Designing a nanobody against an archaeal PIN domain protein

The surface covered by this nanobody (VHH) is a patch of helices and adjoining loops on a PIN domain-containing protein from an unclassified Candidatus Bathyarchaeota archaeon. Every structure and binding outcome described here is a computed prediction, with no measurement behind it.

Target sequence: MTVLVDTGVLVAFHNTRDLNHDAATRLVKSIAGGEMGPAYTTDYVFDEAVTVALTRTGRPDLAVSLGRFILGQGTPPFMEMVNIDDETFARAWTLFTRHSQRGLSFTDCASLATMETMRIERIASFDTDFDGITSRTA

Starting nanobody: QVQLQESGGGLVQPGGSLRLSCAASGDVFFLNAIGWYRQSPGKQRELVATIENNSGTKHVYSVKGRFTISRENAKNAWYLQMNSLKPEDTGVYYCHAEFWSGEDSWGQGTQVTVSS

The predicted pose of the binder on its target:
Amino acid sequence: MTVLVDTGVLVAFHNTRDLNHDAATRLVKSIAGGEMGPAYTTDYVFDEAVTVALTRTGRPDLAVSLGRFILGQGTPPFMEMVNIDDETFARAWTLFTRHSQRGLSFTDCASLATMETMRIERIASFDTDFDGITSRTA
Amino acid sequence: QVQLQESGGGLVQPGGSLRLSCAASGDVFFLNAIGWYRQSPGKQRELVATIENNSGTKHVYSVKGRFTISRENAKNAWYLQMNSLKPEDTGVYYCHAEFWSGEDSWGQGTQVTVSS
Repeated sequence: MTVLVDTGVLVAFHNTRDLNHDAATRLVKSIAGGEMGPAYTTDYVFDEAVTVALTRTGRPDLAVSLGRFILGQGTPPFMEMVNIDDETFARAWTLFTRHSQRGLSFTDCASLATMETMRIERIASFDTDFDGITSRTA
Repeated sequence: QVQLQESGGGLVQPGGSLRLSCAASGDVFFLNAIGWYRQSPGKQRELVATIENNSGTKHVYSVKGRFTISRENAKNAWYLQMNSLKPEDTGVYYCHAEFWSGEDSWGQGTQVTVSS
């Protein structure tokens, strides 16, 4: 069983004031403990997560801390970061034109495209807009 | 949830040494950074030494190179070796832990007094 970790989970995990902080902490611990099999994220999720952390807190130290966590710098890495290539980008664009009315971002569609290419079975996300498109765990 | 307990403080003569210990109990799964702070009389709490990134490879040198921080992973403990102590080192020393979840924890503090 495999899982892709989206932006909302990482941002909520790293911010004690986030409404989903407790749920995200339990979810990330389960994933990091191997309970959901191999875990992945994408460079687009990395970009979005670090940028959101910086803009919401105004603190570069917190944004850097989240980036180090995602990259596995200073802790055993538990997520593999997948780089979005041209083929995945093109597929993400197709998915975006299909799902844009549901509120999925381009980063979300890049995650879906990555899940297709790598046969990743679930997305860890608090965003219910994934329901009916892919299997979601929260 | 995580509790930190310091030990090893006390009264010491100038030029002496002390080794402070910090033991962590509770859920340390997301432990990221560990360190020591001190608060001298009439001053604000200040960083003394830290180990960041949980790799054990990044190390901020102590002020003036007299202090050395180290970590013992098997015991969830870290230490501050303080050599060549001076009266200006007098204060309350606090151990500190930061977690990848953005939370942190502080010990209760241990008194270090350097005087003749």

Residues are numbered sequentially along each chain, without an antibody numbering scheme. In the starting model, the nanobody's CDR1 loop lies against target F13, T25, V28, K29, A32 and F69. CDR2 reaches the target loop around G74, and CDR3 stretches from there across R68 and F69 to F13, H14 and T16. Each variant is made from the best design so far and compared with it.

1. What does W100F do in the nanobody's CDR3? Predicted affinity increases, and the substitution is kept. The tryptophan rests against target F13, R68, F69, G74 and T75, with a backbone hydrogen bond to H14. Phenylalanine gives up F13 and H14 but holds the rest. CDR1 shifts too: binder F29 gains target P76 and F78, binder F30 gains A32, and both F29 and the salt bridge from binder D27 let go of target K29. The smaller ring may allow CDR1 to settle more fully onto nonpolar surface.

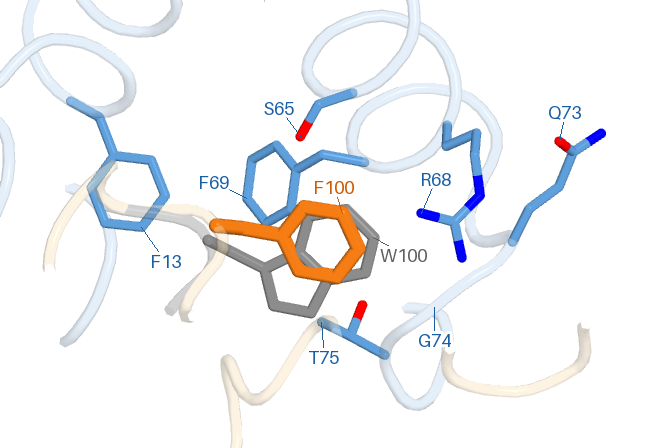
W100F beside target F13, R68, F69, G74 and T75, with the old side chain in gray, the new one in orange and target residues in blue. Here and below, any dashes link polar atoms that lie close in one sampled model; the description keeps to bonds found in a majority of the models.

2. How does E52D+N53S in CDR2 fare? It comes out ahead in the prediction, and both substitutions are carried forward. Binder position 52 only grazes target R68 with either acid. S53 loses the asparagine's backbone hydrogen bond to R68, but preserves the bond to the target G74 backbone and now nestles against that residue. Binder N54 also gains a hydrogen bond to the target Q73 backbone. Shorter side chains may let the two loops fit more closely, though neither substitution can be credited alone.

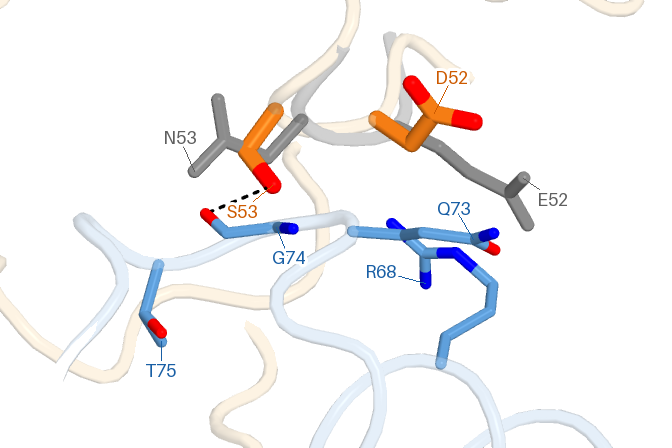
E52D+N53S with target R68, Q73, G74 and T75.

3. What follows from F29I+F30Q in CDR1? The result is a large predicted loss, with no reliable placement of the nanobody. Before the change, binder F29 lies on target A32, T75, P76 and F78, while F30 sits among F13, V28, K29, A32, F69 and F78. Isoleucine is smaller and branched, and glutamine brings a polar amide to a mostly nonpolar patch. Either or both could undo the packing.

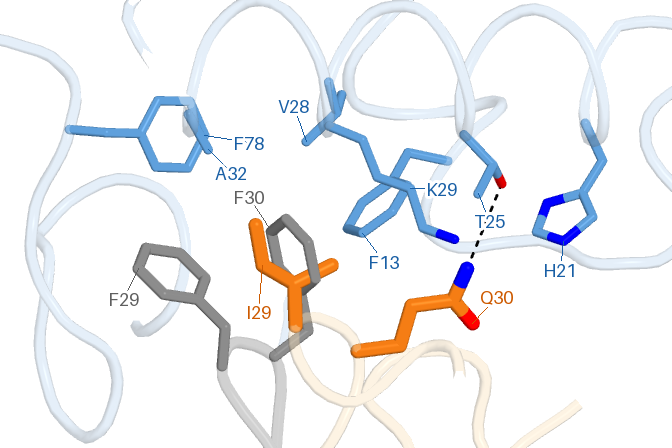
F29I+F30Q with target F13, V28, K29, A32 and F78.

4. And N32T, further along CDR1? This variant is predicted to bind far worse, and its position on the target becomes uncertain. Binder N32 forms hydrogen bonds with target S65 and R68. Threonine is also polar, but its hydroxyl sits closer to the backbone and probably cannot reach the same partners.

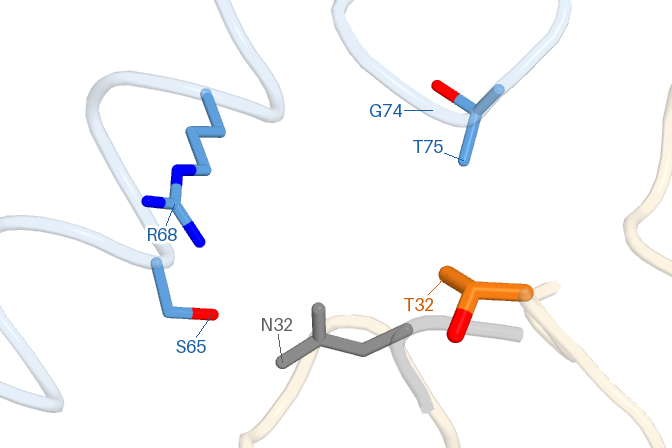
N32T with target S65 and R68.

5. What happens with F30I+D52G, spanning CDR1 and CDR2? Predicted affinity decreases sharply, and no trustworthy complex emerges. Isoleucine remains hydrophobic but lacks the flat ring that binder F30 sets among target F13, F69 and F78. Binder D52 has little contact with the target, although glycine there could loosen CDR2. The lost ring is a plausible cause, but the two effects are not separated.

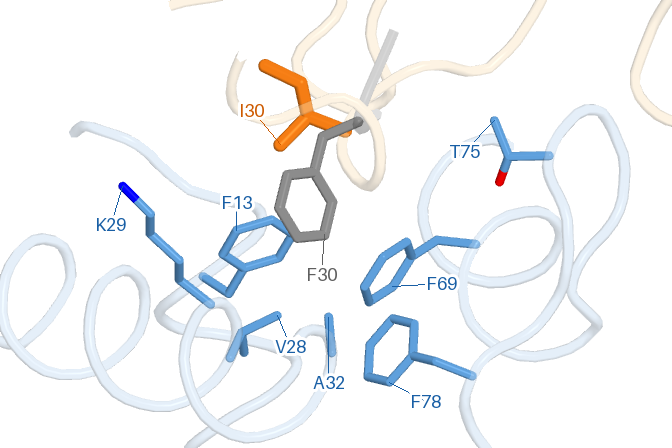
F30I with target F13, V28, F69 and F78.

6. Where does S53A+F100Y, in CDR2 and CDR3, leave the design? It falls far behind in the prediction, without a dependable binding arrangement. Alanine removes the hydroxyl of binder S53, which is hydrogen-bonded to the target G74 backbone. Tyrosine adds a hydroxyl to binder F100, whose ring is now surrounded by target S65, R68, F69, G74 and T75. A missing bond, a crowded ring or both might be responsible.

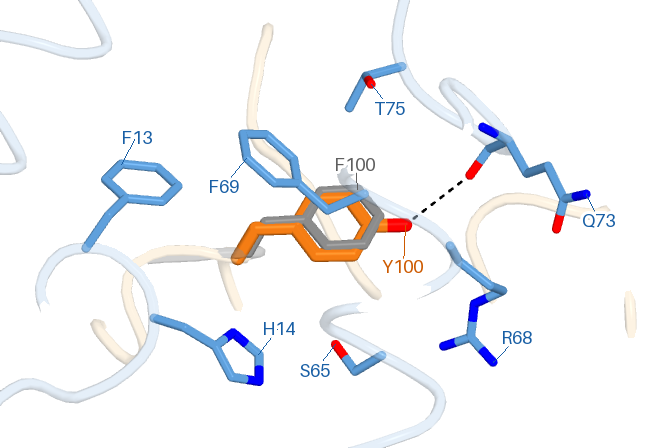
F100Y with target F13, S65, R68, F69 and T75.

7. What is the effect of N32E in CDR1? It brings a predicted gain and joins W100F+E52D+N53S in the best design so far. Like asparagine, glutamate hydrogen-bonds to target S65, but the link to target R68 becomes a salt bridge. Taken with the threonine result, this suggests that the position needs enough reach to meet these residues, and benefits from a negative charge facing the arginine.

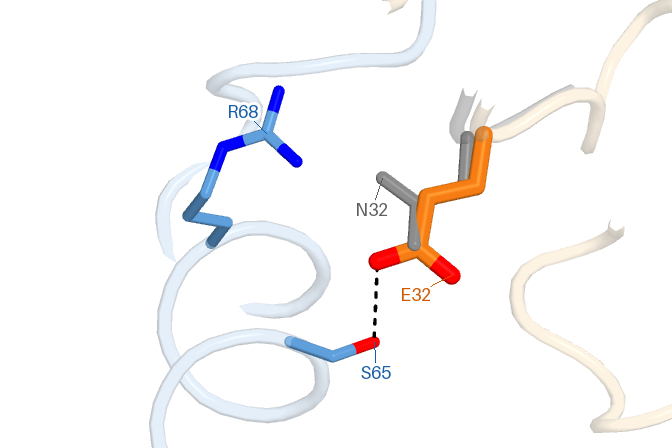
N32E with target S65 and R68.

8. How does the design respond to G102N in CDR3? Predicted affinity decreases. Binder G102 only brushes target H14 and T16, whereas asparagine forms a hydrogen bond to the H14 backbone. The contacts therefore do not explain the loss. Glycine may permit a loop shape that is harder to adopt with a side chain.

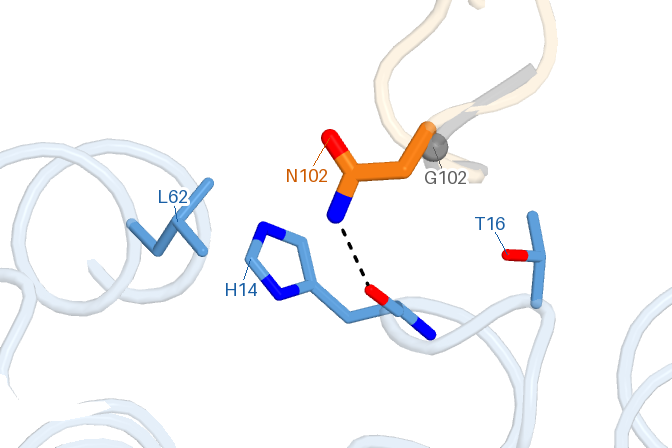
G102N with target H14 and T16.

9. What about F30Y+F100H, in CDR1 and CDR3? The pair is predicted to bind much worse, and the model cannot place it with confidence. Both binder positions stay aromatic but become more polar. Tyrosine brings a hydroxyl toward the patch around target V28 and F69, and histidine offers a smaller ring to F69 and T75. Burying polar atoms without partners is costly, but this variant cannot show which site objects.

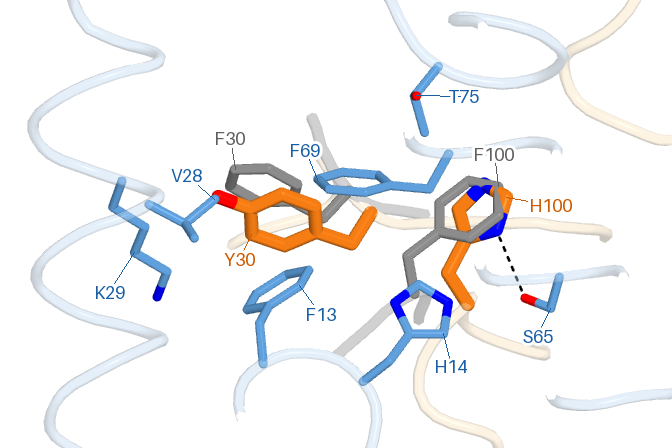
F30Y+F100H with target F13, V28, S65, F69 and T75.

10. What does S101K change in CDR3? It produces a large predicted loss, leaving the binding mode unresolved. Binder S101 sits directly against target F13. A long, charged lysine probably has too little room beside that ring.

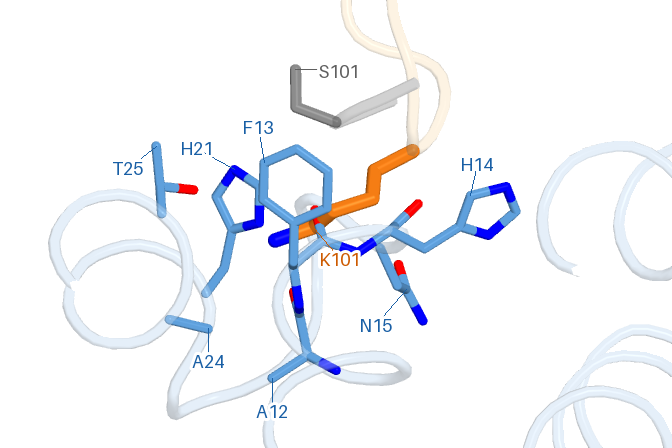
S101K laid onto the earlier design's pose, with target F13, H14, N15 and H21.

11. How does N54D+G102N, in CDR2 and CDR3, compare? It comes out behind in the prediction. Binder D54 trades the asparagine's hydrogen bond to the target Q73 backbone for a salt bridge with R68, while N102 hydrogen-bonds to target H14 and leans against it. Elsewhere, binder D27 and F29 return to target K29, F29 leaves T75, P76 and F78, and binder E103 approaches the like-charged target D22. The new polar bonds apparently fail to compensate. Because G102N is already unfavorable alone, the contribution of N54D is unclear.

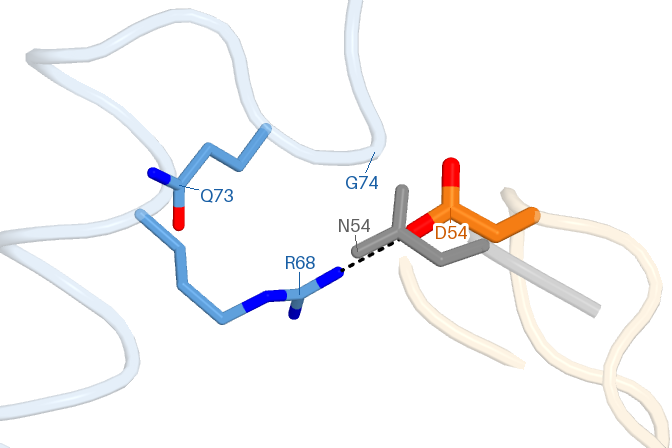
N54D with target R68, Q73 and G74.

12. What does F30Y do by itself in CDR1? Predicted affinity decreases steeply, and again no credible complex forms. The only addition is a hydroxyl on the ring that contacts target F13, V28, K29, A32, F69 and F78. This site seems too tight or too nonpolar to accept it. F30Y could thus account for the outcome of variant 9, leaving the effect of F100H unknown.

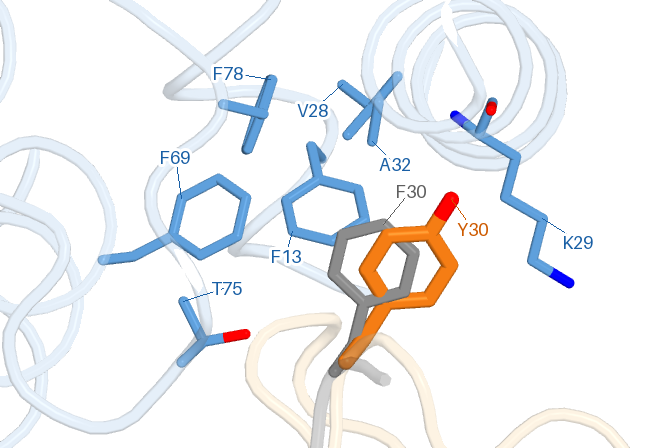
F30Y with target F13, V28, A32, F69 and F78.

13. And G102A in CDR3? The variant is predicted to bind worse. Alanine keeps the faint contacts with target H14 and T16 and adds an equally faint one with N15, which offers no explanation. Since both a methyl group and an amide are unfavorable here, the loop may depend on glycine's backbone freedom.

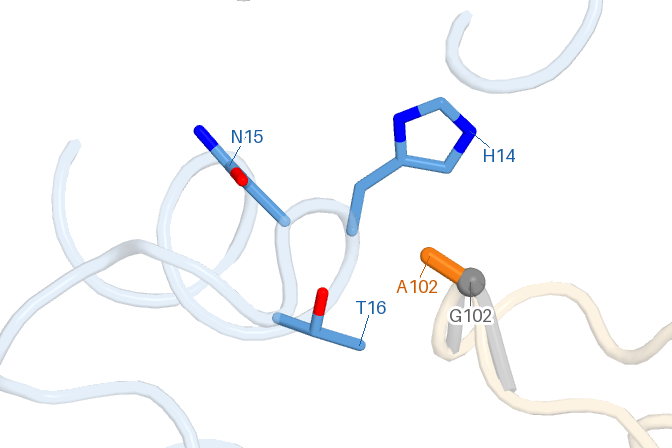
G102A with target H14, N15 and T16.

14. What comes of S101G in CDR3? This is a large predicted loss. Serine's packing on target F13 gives way to glancing contacts with F13, H14, T16 and H21. Binder F100 picks up F13, but CDR2 loses the hydrogen bonds from S53 to target R68, present in the best design so far, and from N54 to the Q73 backbone. With lysine also disfavored, position 101 appears to need a small side chain that helps seat the nanobody.

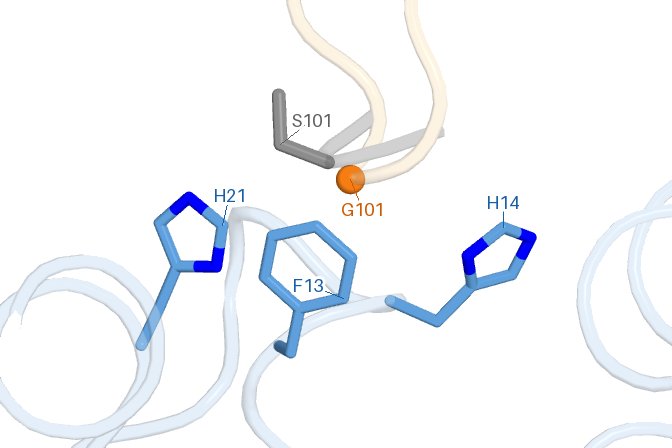
S101G with target F13, H14 and H21.

15. How does E103Q in CDR3 turn out? It comes out behind in the prediction. Glutamate and glutamine both just skim target T16 and H21, so direct contacts do not account for the difference. The negative charge may help at longer range or within the nanobody.

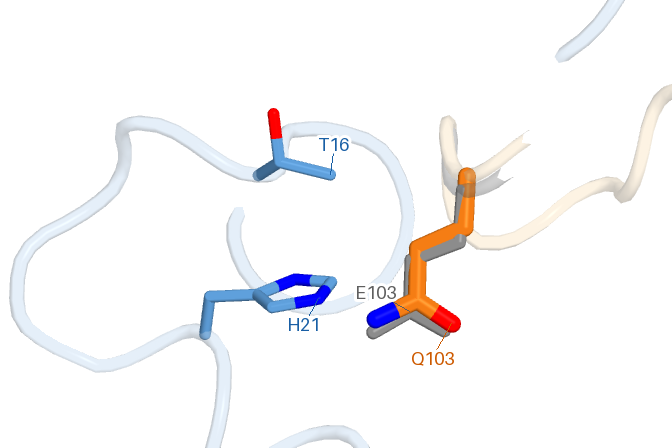
E103Q with target T16 and H21.

16. What is the result of F29L+F100Y, in CDR1 and CDR3? Predicted affinity decreases. Binder L29 leaves the phenylalanine's site on target A32, T75, P76 and F78 and only grazes K29. Y100 retains target S65, F69 and G74 and gains F13, but loses R68 and T75. Binder D27 regains its salt bridge with target K29, while E32 and S53 lose their bonds to R68. The interface seems to shift away from the arginine and the nearby loop, though neither substitution can be singled out.

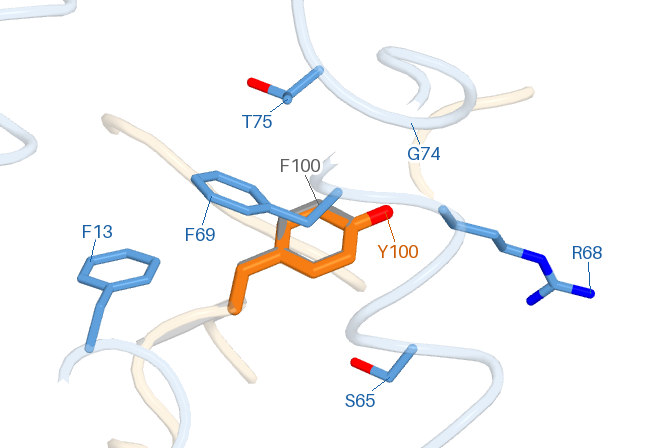
F100Y with target F13, S65, R68, F69, G74 and T75.

The best design overall is variant 7, carrying N32E+E52D+N53S+W100F. It is predicted to bind far better than the starting nanobody, and its modelled interface is moderately confident.

Final nanobody: QVQLQESGGGLVQPGGSLRLSCAASGDVFFLEAIGWYRQSPGKQRELVATIDSNSGTKHVYSVKGRFTISRENAKNAWYLQMNSLKPEDTGVYYCHAEFFSGEDSWGQGTQVTVSS

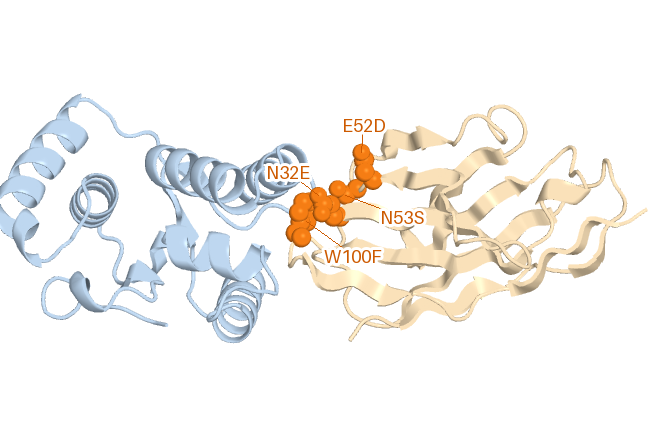
The final complex, with the target in pale blue, the binder in pale orange and side chains that differ from the start as orange spheres.

Against this target, the predictions favor nonpolar aromatic packing flanked by well-placed polar bonds. Binder F30 covers the patch around target F13, V28, F69 and F78, where even tyrosine is strongly disfavored. F100 suits the site between S65, R68, F69, G74 and T75 better than tryptophan does. F29 covers A32, T75, P76 and F78, although its replacements appear only alongside other substitutions.

On the polar side, the predictions favor glutamate at binder position 32, pairing with target R68 and S65. In CDR2 they favor D52 and S53 together, with S53 bonding to target R68 and N54 to the Q73 backbone. CDR3 does best with a small serine at 101 against target F13, glycine at 102 and an acid at 103. The changes to avoid are a hydroxyl on the ring at 30, threonine at 32, a long charged side chain or none at 101, and added bulk at 102, even when it makes a new hydrogen bond.